The target is a rhodanese domain-containing protein from Actinomycetota.

Target sequence: MGDIPQVPATELPDDFTDEPGRVLLDVREDDEWNAGHVRGALHIPLGEIPARLDEIDLDSELLVICHSSGRSMRVLQYLEQVGVDGSCVRGGMLAWLENEKPVQTGSGDSRSSDAGSSGDAK

Starting binder sequence: NNSALYSPKIMRDIRAAVRADIRRGVRFKSIERRAELFYNLIPDELPYITKEDFVQEFVKQWKLIKAAQ

Here is the predicted structure of the unmutated complex.
């Protein structure tokens, strides 16, 4: 296992909708995603990654984000074994929010407090 | 066959992951490692399912799906 690169949130664009050649993969659960996520990110919950591997564009630079970094590192270990290299967003959504970067809620629904009411962002 | 211990969703995901690995040419020698890594991706422990049991189920599904091709 080689070192998995870390990328700080401050070096990333605020919006990945039209980011050529880069995919931001968010591996958090549905409730965490709905409560606030990076606009234009691809969402696949951690445990579904093996079943949904074909949805990830292998020709793009892959950046993986979770709440902090643990889930992202596990996903990157899984992907590395099949030749997919990627980077972990250092500090995850916690760091994203600490740096006051914007988030989008739901599928165009602006009800972020309802989606994340308990807020156990671990 | 202990598939009764798994939810339909987990079994569907195991089979889909096996098919994806087969399409990518993952060799049988790698299947136990793939299963171990998959088990580590599940956010909560599966009730009454150890890593060893999960790996055996993944390998069983690989053999069944491979044989059906």
């Amino acid at each position: 296992m080689g070192d998995i690169p870390q990328v700080p949130a401050t070096e990333l664009p605020d919006d990945f909708t039209d980011e050529p050649g880069r995919v931001l993969l968010d591996v958090r659960e549905d409730d965490e995603w709905n409560a606030g996520h990076v606009r234009g990110a691809l969402h696949i919950p951690l445990g579904e990654i093996p079943a949904r591997l074909d949805e990830i564009d292998l020709d793009s630079e892959l950046l993986v984000i979770c709440h902090s970094s643990g889930r992202s590192m596990r996903v990157l270990q899984y992907l590395e074994q099949v030749g997919v290299d990627g980077s972990c967003v250092r500090g995850g959504m916690l760091a994203w929010l600490e740096n006051e970067k914007p988030v989008q809620t739901g599928s165009g629904d602006s009800r972020s407090s309802d989606a994340g009411s308990s807020g156990d962002a671990k | 066959n202990n598939s009764a211990l798994y939810s339909p969703k987990i079994m569907r995901d195991i089979r889909a992951a096996v098919r994806a690995d087969i399409r990518r040419g993952v060799r049988f020698k790698s299947i136990e490692r793939r299963a171990e890594l998959f088990y580590n991706l599940i956010p909560d422990e599966l009730p009454y399912i150890t890593k060893e049991d999960f790996v055996q189920e993944f390998v069983k599904q690989w053999k069944l799906i491979k044989a059906a091709q």

Every structure and outcome here is a computational prediction, and none has been confirmed by experiment.

## Trial 1: A17I + L41Y

What happens when two nonpolar binder residues grow? A17, on helix 1, touches target P50, while L41, on helix 2, nestles among target L46, P50, R74, V75 and Y78.

Predicted binding is reduced, and the starting design remains the running best. I17 adds target A51, and Y41 hydrogen-bonds to the target's L46 backbone but loses V75. Binder K9 also loses its salt bridge to target E48. Tyrosine may fit this patch less neatly than leucine, though either edit could be responsible.

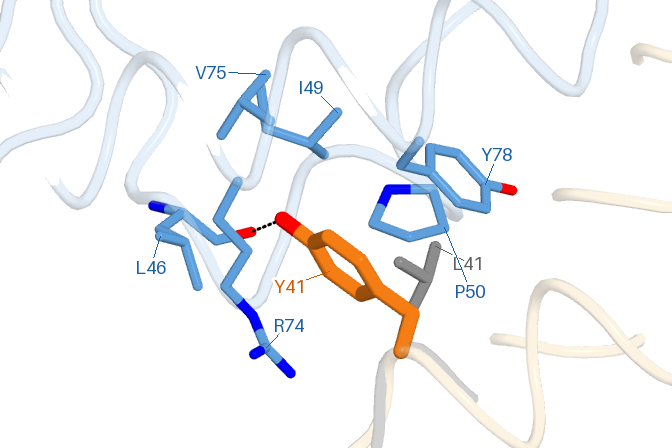
L41Y beside target L46, P50, R74 and Y78, with the old binder laid onto the new pose, the old side chain gray, the new one orange and target residues blue. In every panel, a dashed line is a polar contact in that particular model; the discussion ignores those that don't recur across predictions.

## Trial 2: D44E + E45D

Does it matter if neighboring acids on binder helix 2 trade places? Neither D44 nor E45 has a lasting contact with the target.

Predicted binding is greatly improved, making this the running best. The new residues form no stable contacts either, but elsewhere binder V26 meets target V82, binder F28 meets target Q81 and V82, and binder R33 leaves Q81. The added nonpolar contact may help, although the contacts do not explain how the swap produces it.

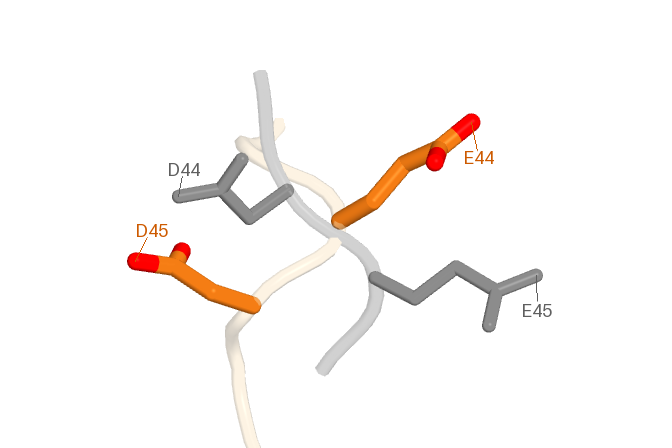
D44E + E45D, with no target residue near enough to draw.

## Trial 3: D13N + E57V

What comes of removing two negative charges from the binder? D13 rests against target A51, and E57, on helix 3, makes no consistent contact.

The design is predicted to bind worse, so both edits are dropped. N13 still touches A51 and binder R33 returns to target Q81, but the recent contacts of binder V26 and F28 disappear. That loss may account for the decline, which cannot be assigned to either edit alone.

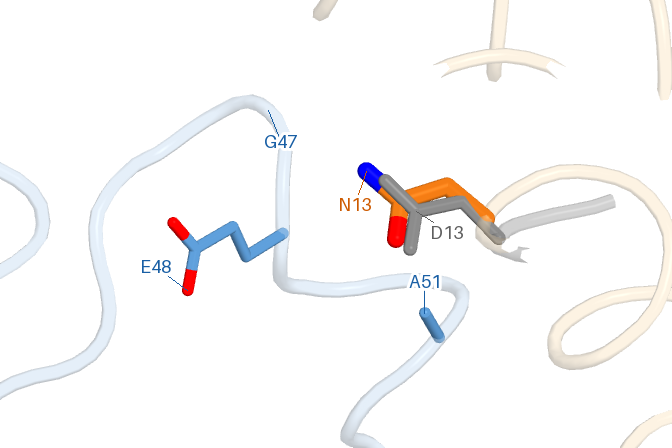
D13N beside target G47, E48 and A51.

## Trial 4: D21P + R34P + F38L

How does the binder respond to two prolines and a leucine? D21 grazes target L53, Y78 and V82, R34 lies against and hydrogen-bonds to target Y78 and Q81, and F38 touches target P50.

The calculation strongly disfavors the combination, and it is discarded. P21 touches V82 and L38 adds Y78, but P34 makes none of arginine's hydrogen bonds. Their loss probably matters in this pose. Proline also lacks the backbone NH that holds a helix together, so it may strain either helix.

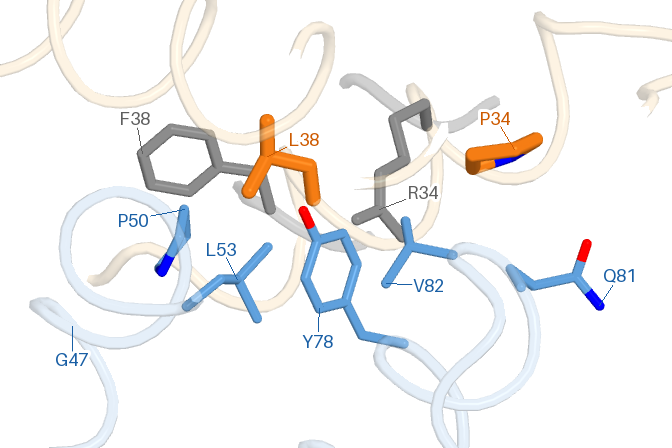
R34P + F38L with target P50, Y78, Q81 and V82.

## Trial 5: Y6F + F28E + P43A

What if an aromatic contact becomes an acid, alongside two other edits? Binder F28 leans on target Q81 and V82, binder P43 brushes target G47, and the binder's loop residue Y6 has no regular partner.

This design is predicted to bind better and becomes the running best. None of the new residues holds a contact, but the whole binder shifts. Its A20 meets target A51 and its R24 hydrogen-bonds to the target's P50 backbone, while its A16 and A17 loosen and its D13 moves near target E48. In this pose, binder E44 and D45 form salt bridges with target R74. The gain plausibly comes from the repositioning, with no single edit isolated as its cause.

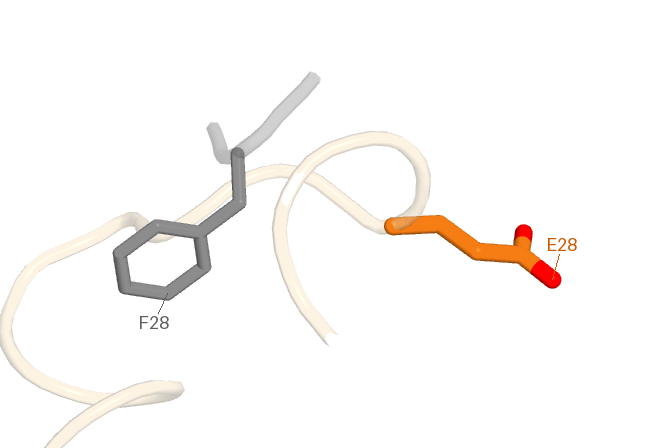
F28E, with the old binder laid onto the new pose and no target residue near enough to draw.

## Trial 6: R12E + D13N + S30E

What does rearranging the binder's charges do? D13 now touches target G47 and sits near the similarly negative E48, while R12 and S30 have no lasting contacts.

Predicted binding is essentially unchanged, and the running best stays. N13 removes the like-charge pairing and hydrogen-bonds to the G47 backbone. Binder A17 regains target P50, but binder R23 loses its salt bridge to target D54, so gains and losses may cancel.

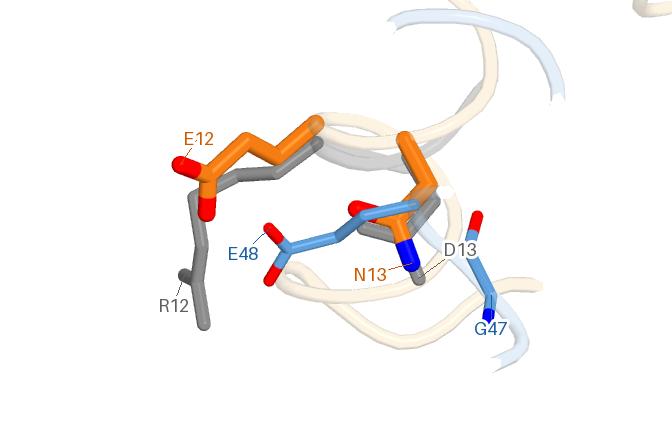
R12E + D13N with target G47 and E48.

## Trial 7: A17W + F38V + D45W

How do two added tryptophans and a smaller residue at position 38 fare? Binder A17 skims target P50 and A51, binder F38 rests on P50, and binder D45 pairs with target R74.

These edits are expected to hurt considerably and are not kept. W17 contacts P50 and A51 and hydrogen-bonds to the target's G47 backbone, V38 retains P50, and W45 reaches target L46 and R71. However, the D45 salt bridge is gone, as is the one from binder R24 to target D54. The bulky rings may gain their contacts at the expense of the surrounding fit.

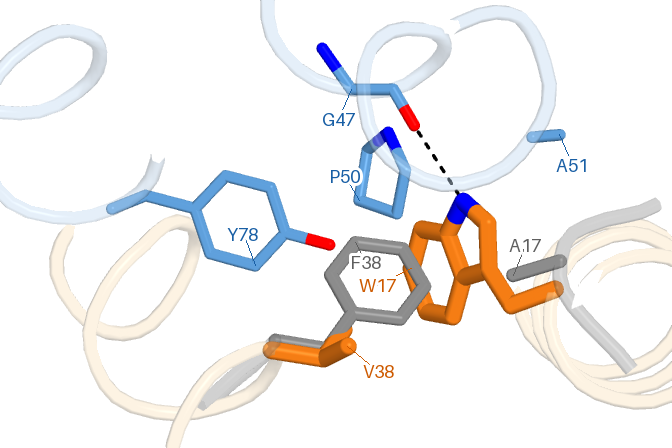
A17W + F38V with target G47, P50, A51 and Y78.

## Trial 8: A4S + D13N

What does D13N do when paired with a small loop edit? Binder A4 has no stable contact, and binder D13 lies by target G47 and E48.

The calculation has no clear preference, so the running best stands. As in trial 6, N13 bonds to the G47 backbone and binder A17 gains target P50, while binder R23 loses target D54. The same trade seems to be at work.

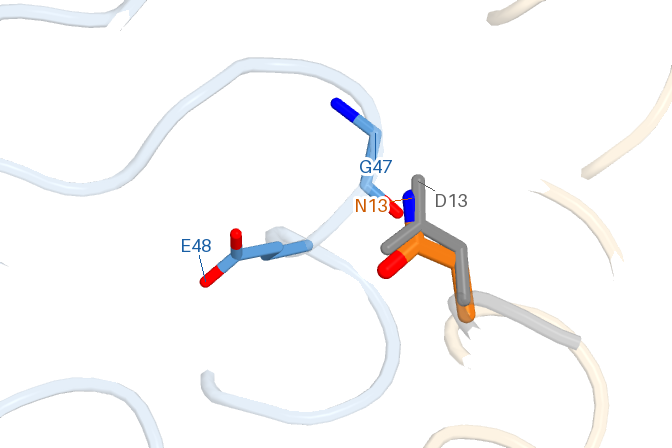
D13N next to target G47 and E48.

## Trial 9: R27K + E44D + D45E

What if the acid swap is undone, together with a conservative loop edit? Binder E44 and D45 both pair with target R74, while binder R27 has no consistent partner.

Predicted binding stays about the same, and the edits are left behind. D44 keeps its salt bridge, but E45 has none, and binder R24 loses its bridge to target D54. New contacts from binder F38 to target G47 and binder I42 to target L46 may compensate. The large benefit of the swap in trial 2 apparently depends on the surrounding sequence or pose.

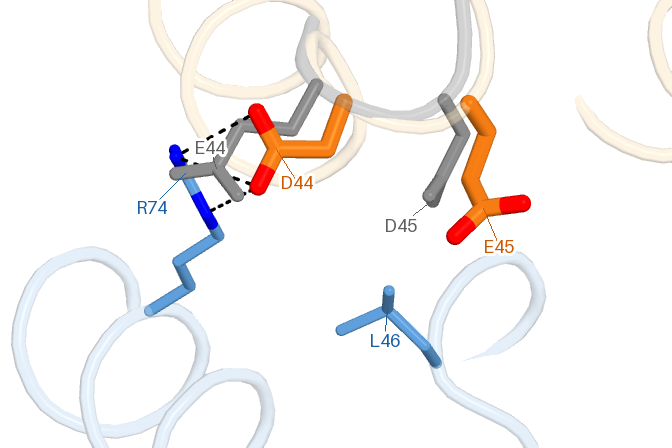
E44D + D45E with target L46 and R74.

## Trial 10: D13N + E32A + R34P

How does proline at binder position 34 behave in the shifted pose? R34 now only brushes target V82, binder E32 has no lasting contact, and binder D13 touches target G47.

Predicted binding is effectively unchanged, and the running best holds. N13 again bonds to the G47 backbone, and P34 makes no stable contact. Unlike in trial 4, arginine has no hydrogen bonds to the target to lose, which may explain the tolerance, though the accompanying edits also differ.

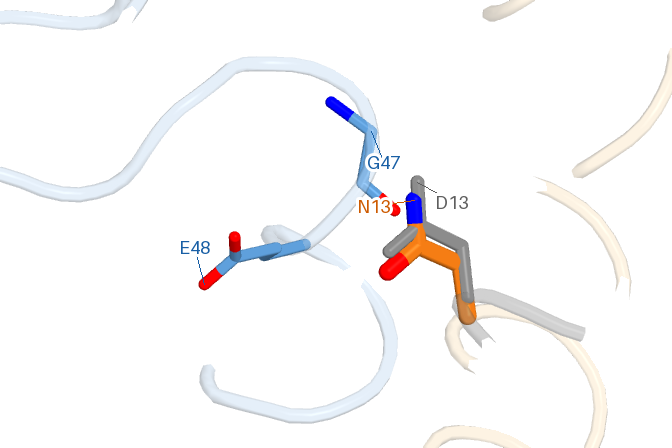
D13N alongside target G47 and E48.

## Trial 11: D13N + I22L

Does a subtle change in helix 1 alter the effect of D13N? Binder I22 has no regular target partner, while D13 neighbors target G47 and E48.

By the model, this design is about as likely to bind as the running best, which is retained. L22 gains no contact, and N13 only skims G47 and E48. Relieving the like-charge pairing seems to be worth little.

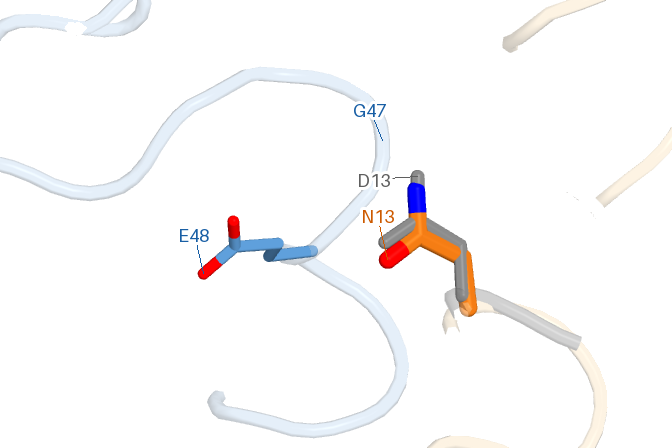
D13N near target G47 and E48.

## Trial 12: D13W + R24K + L41W

What happens when three contacting binder residues change together? D13 touches target G47. R24 lies along target L53, bonds to the P50 backbone and pairs with D54. L41 sits among target L46, P50, R74, V75 and Y78.

The design is predicted to bind far worse and is dropped. The model cannot place it reliably, so no new contacts can be read. Tryptophan may be too large for leucine's site, and lysine may not reproduce arginine's bonding, but these effects cannot be separated.

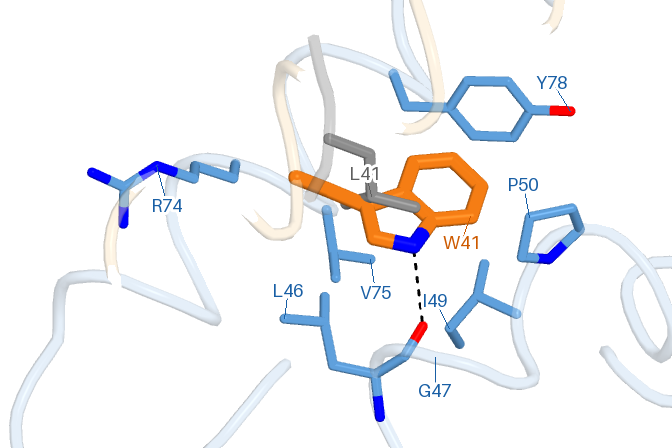
L41W with target L46, P50, R74, V75 and Y78.

## Trial 13: A16L + L41N + D45L

What if the binder gives up one leucine and gains two elsewhere? A16 grazes target A51, L41 occupies the patch around target V75, and D45 pairs with target R74.

Predicted binding is sharply reduced, leaving the running best in place. Again, no dependable binding arrangement emerges. Asparagine is close to leucine in size but polar, so it probably suits this largely nonpolar patch poorly. Removing the acid at position 45 may add to the cost.

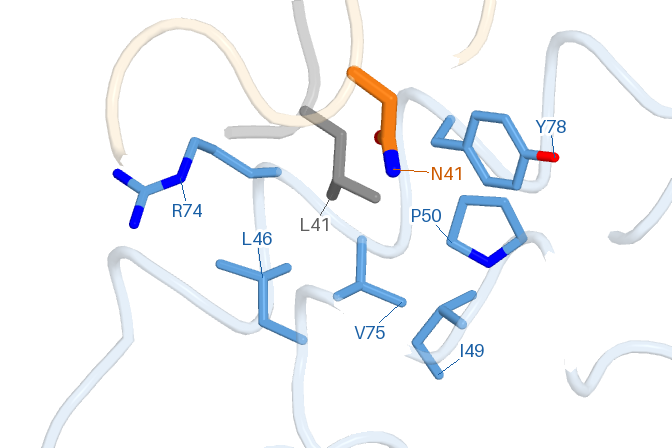
L41N with target L46, P50, R74, V75 and Y78.

## Trial 14: A20I + F38W + L41I

Does shape matter when the binder's side chains stay hydrophobic? A20 touches target A51, F38 touches target P50, and L41 spans the patch from target L46 to Y78.

By the model, the result is much less likely to bind, and it is set aside. The binder shifts, with I20 against target L53 and D54 and W38 bonding to the target's G47 backbone. I41 keeps only L46, and binder R24 loses its hold on P50 and L53. Isoleucine's earlier branching may fit poorly at position 41, or the larger residues at 20 and 38 may push it away.

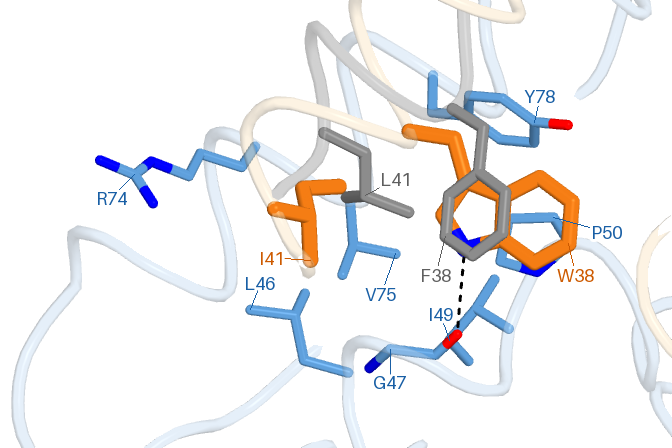
F38W + L41I with target L46, G47, P50, R74 and Y78.

## Trial 15: A16S + A20E + R34L

What if binder helix 1 becomes more polar and helix 2 less so? A20 rests on target A51, which A16 only skims, and R34 brushes target V82.

The edits are strongly disfavored by the calculation and are not carried forward. The pose moves, bringing S16 onto A51 and L34 onto target Y78, Q81 and V82. E20 touches target L53 close to the negative D54, while binder R23 loses its D54 salt bridge and binder R24 its bond to target P50. Charge repulsion is a plausible contributor.

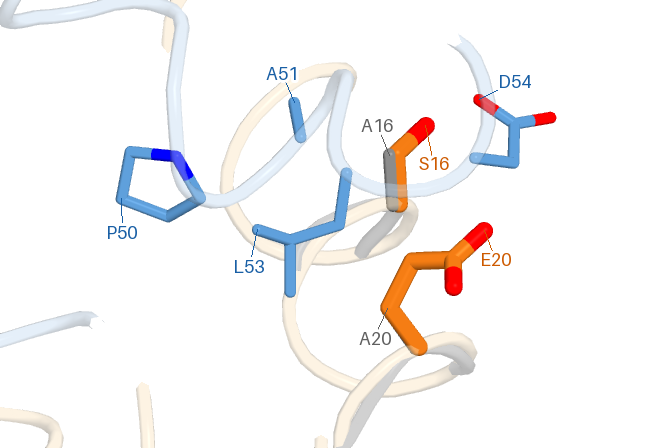
A16S + A20E with target P50, A51, L53 and D54, the old binder laid onto the new pose.

## Trial 16: D13G + R24Y

How do glycine and tyrosine fare on binder helix 1? D13 touches target G47, and R24 engages target P50, L53 and D54.

Predicted binding is greatly reduced, and the running best stays. Neither new residue keeps a stable contact, although binder A17 regains P50. Tyrosine cannot supply arginine's positive charge, and glycine may loosen the helix, so both edits could contribute.

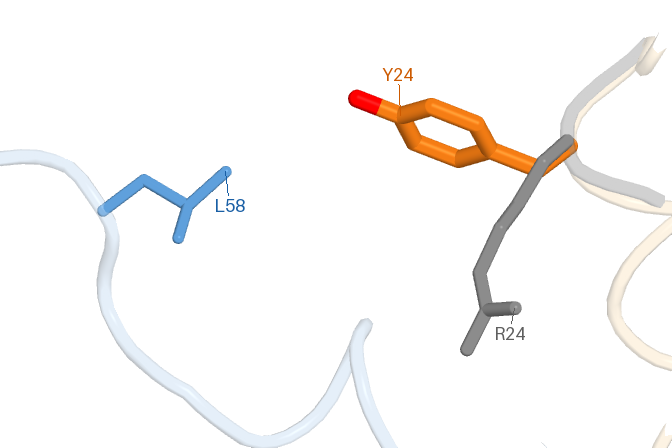
R24Y with target L58, the old binder laid onto the new pose.

## The overall best

The best design carries Y6F + F28E + P43A + D44E + E45D, from trials 2 and 5. It is predicted to bind far better than the starting design, with a confidently modelled interface.

Final binder sequence: NNSALFSPKIMRDIRAAVRADIRRGVREKSIERRAELFYNLIAEDLPYITKEDFVQEFVKQWKLIKAAQ

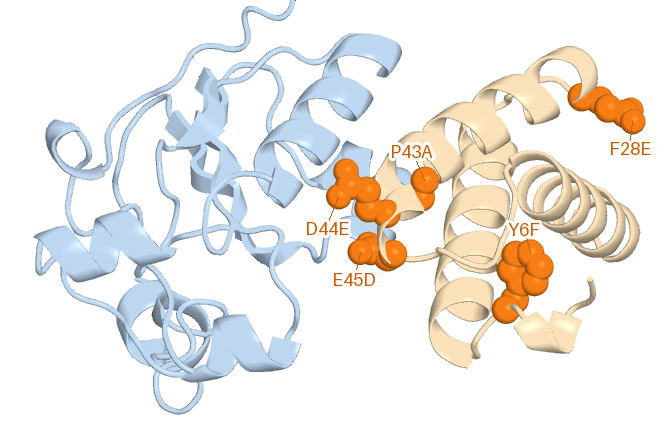
The whole final complex, with the target pale blue, the binder pale orange and side chains that differ from the start as orange spheres.

## What this target wants

The predictions favor a hydrophobic center, with binder L41 among target L46, P50, R74, V75 and Y78. Binder F38 supports it on target P50, and binder L37 on target Y78 and Q81. Every design replacing L41 or F38 is predicted to bind worse, though each also carries other edits.

Around that center, the favored design offers complementary polar groups. Binder R23 and R24 face target D54, binder acids at 44 and 45 face target R74, and binder R33 hydrogen-bonds to target Q81. Individual salt bridges can lapse at little predicted cost, but both designs replacing R24 are strongly disfavored. A small residue appears to suit binder position 20, against target A51, while position 13 accepts aspartate or asparagine in the final pose.

The predictions argue against combinations that put tryptophans into this interface, an acid beside target D54, or a polar, bulkier or differently branched residue at binder position 41. They also favor exploring positions with little direct contact, since most of the retained edits lie there and seem to act by changing how the binder sits.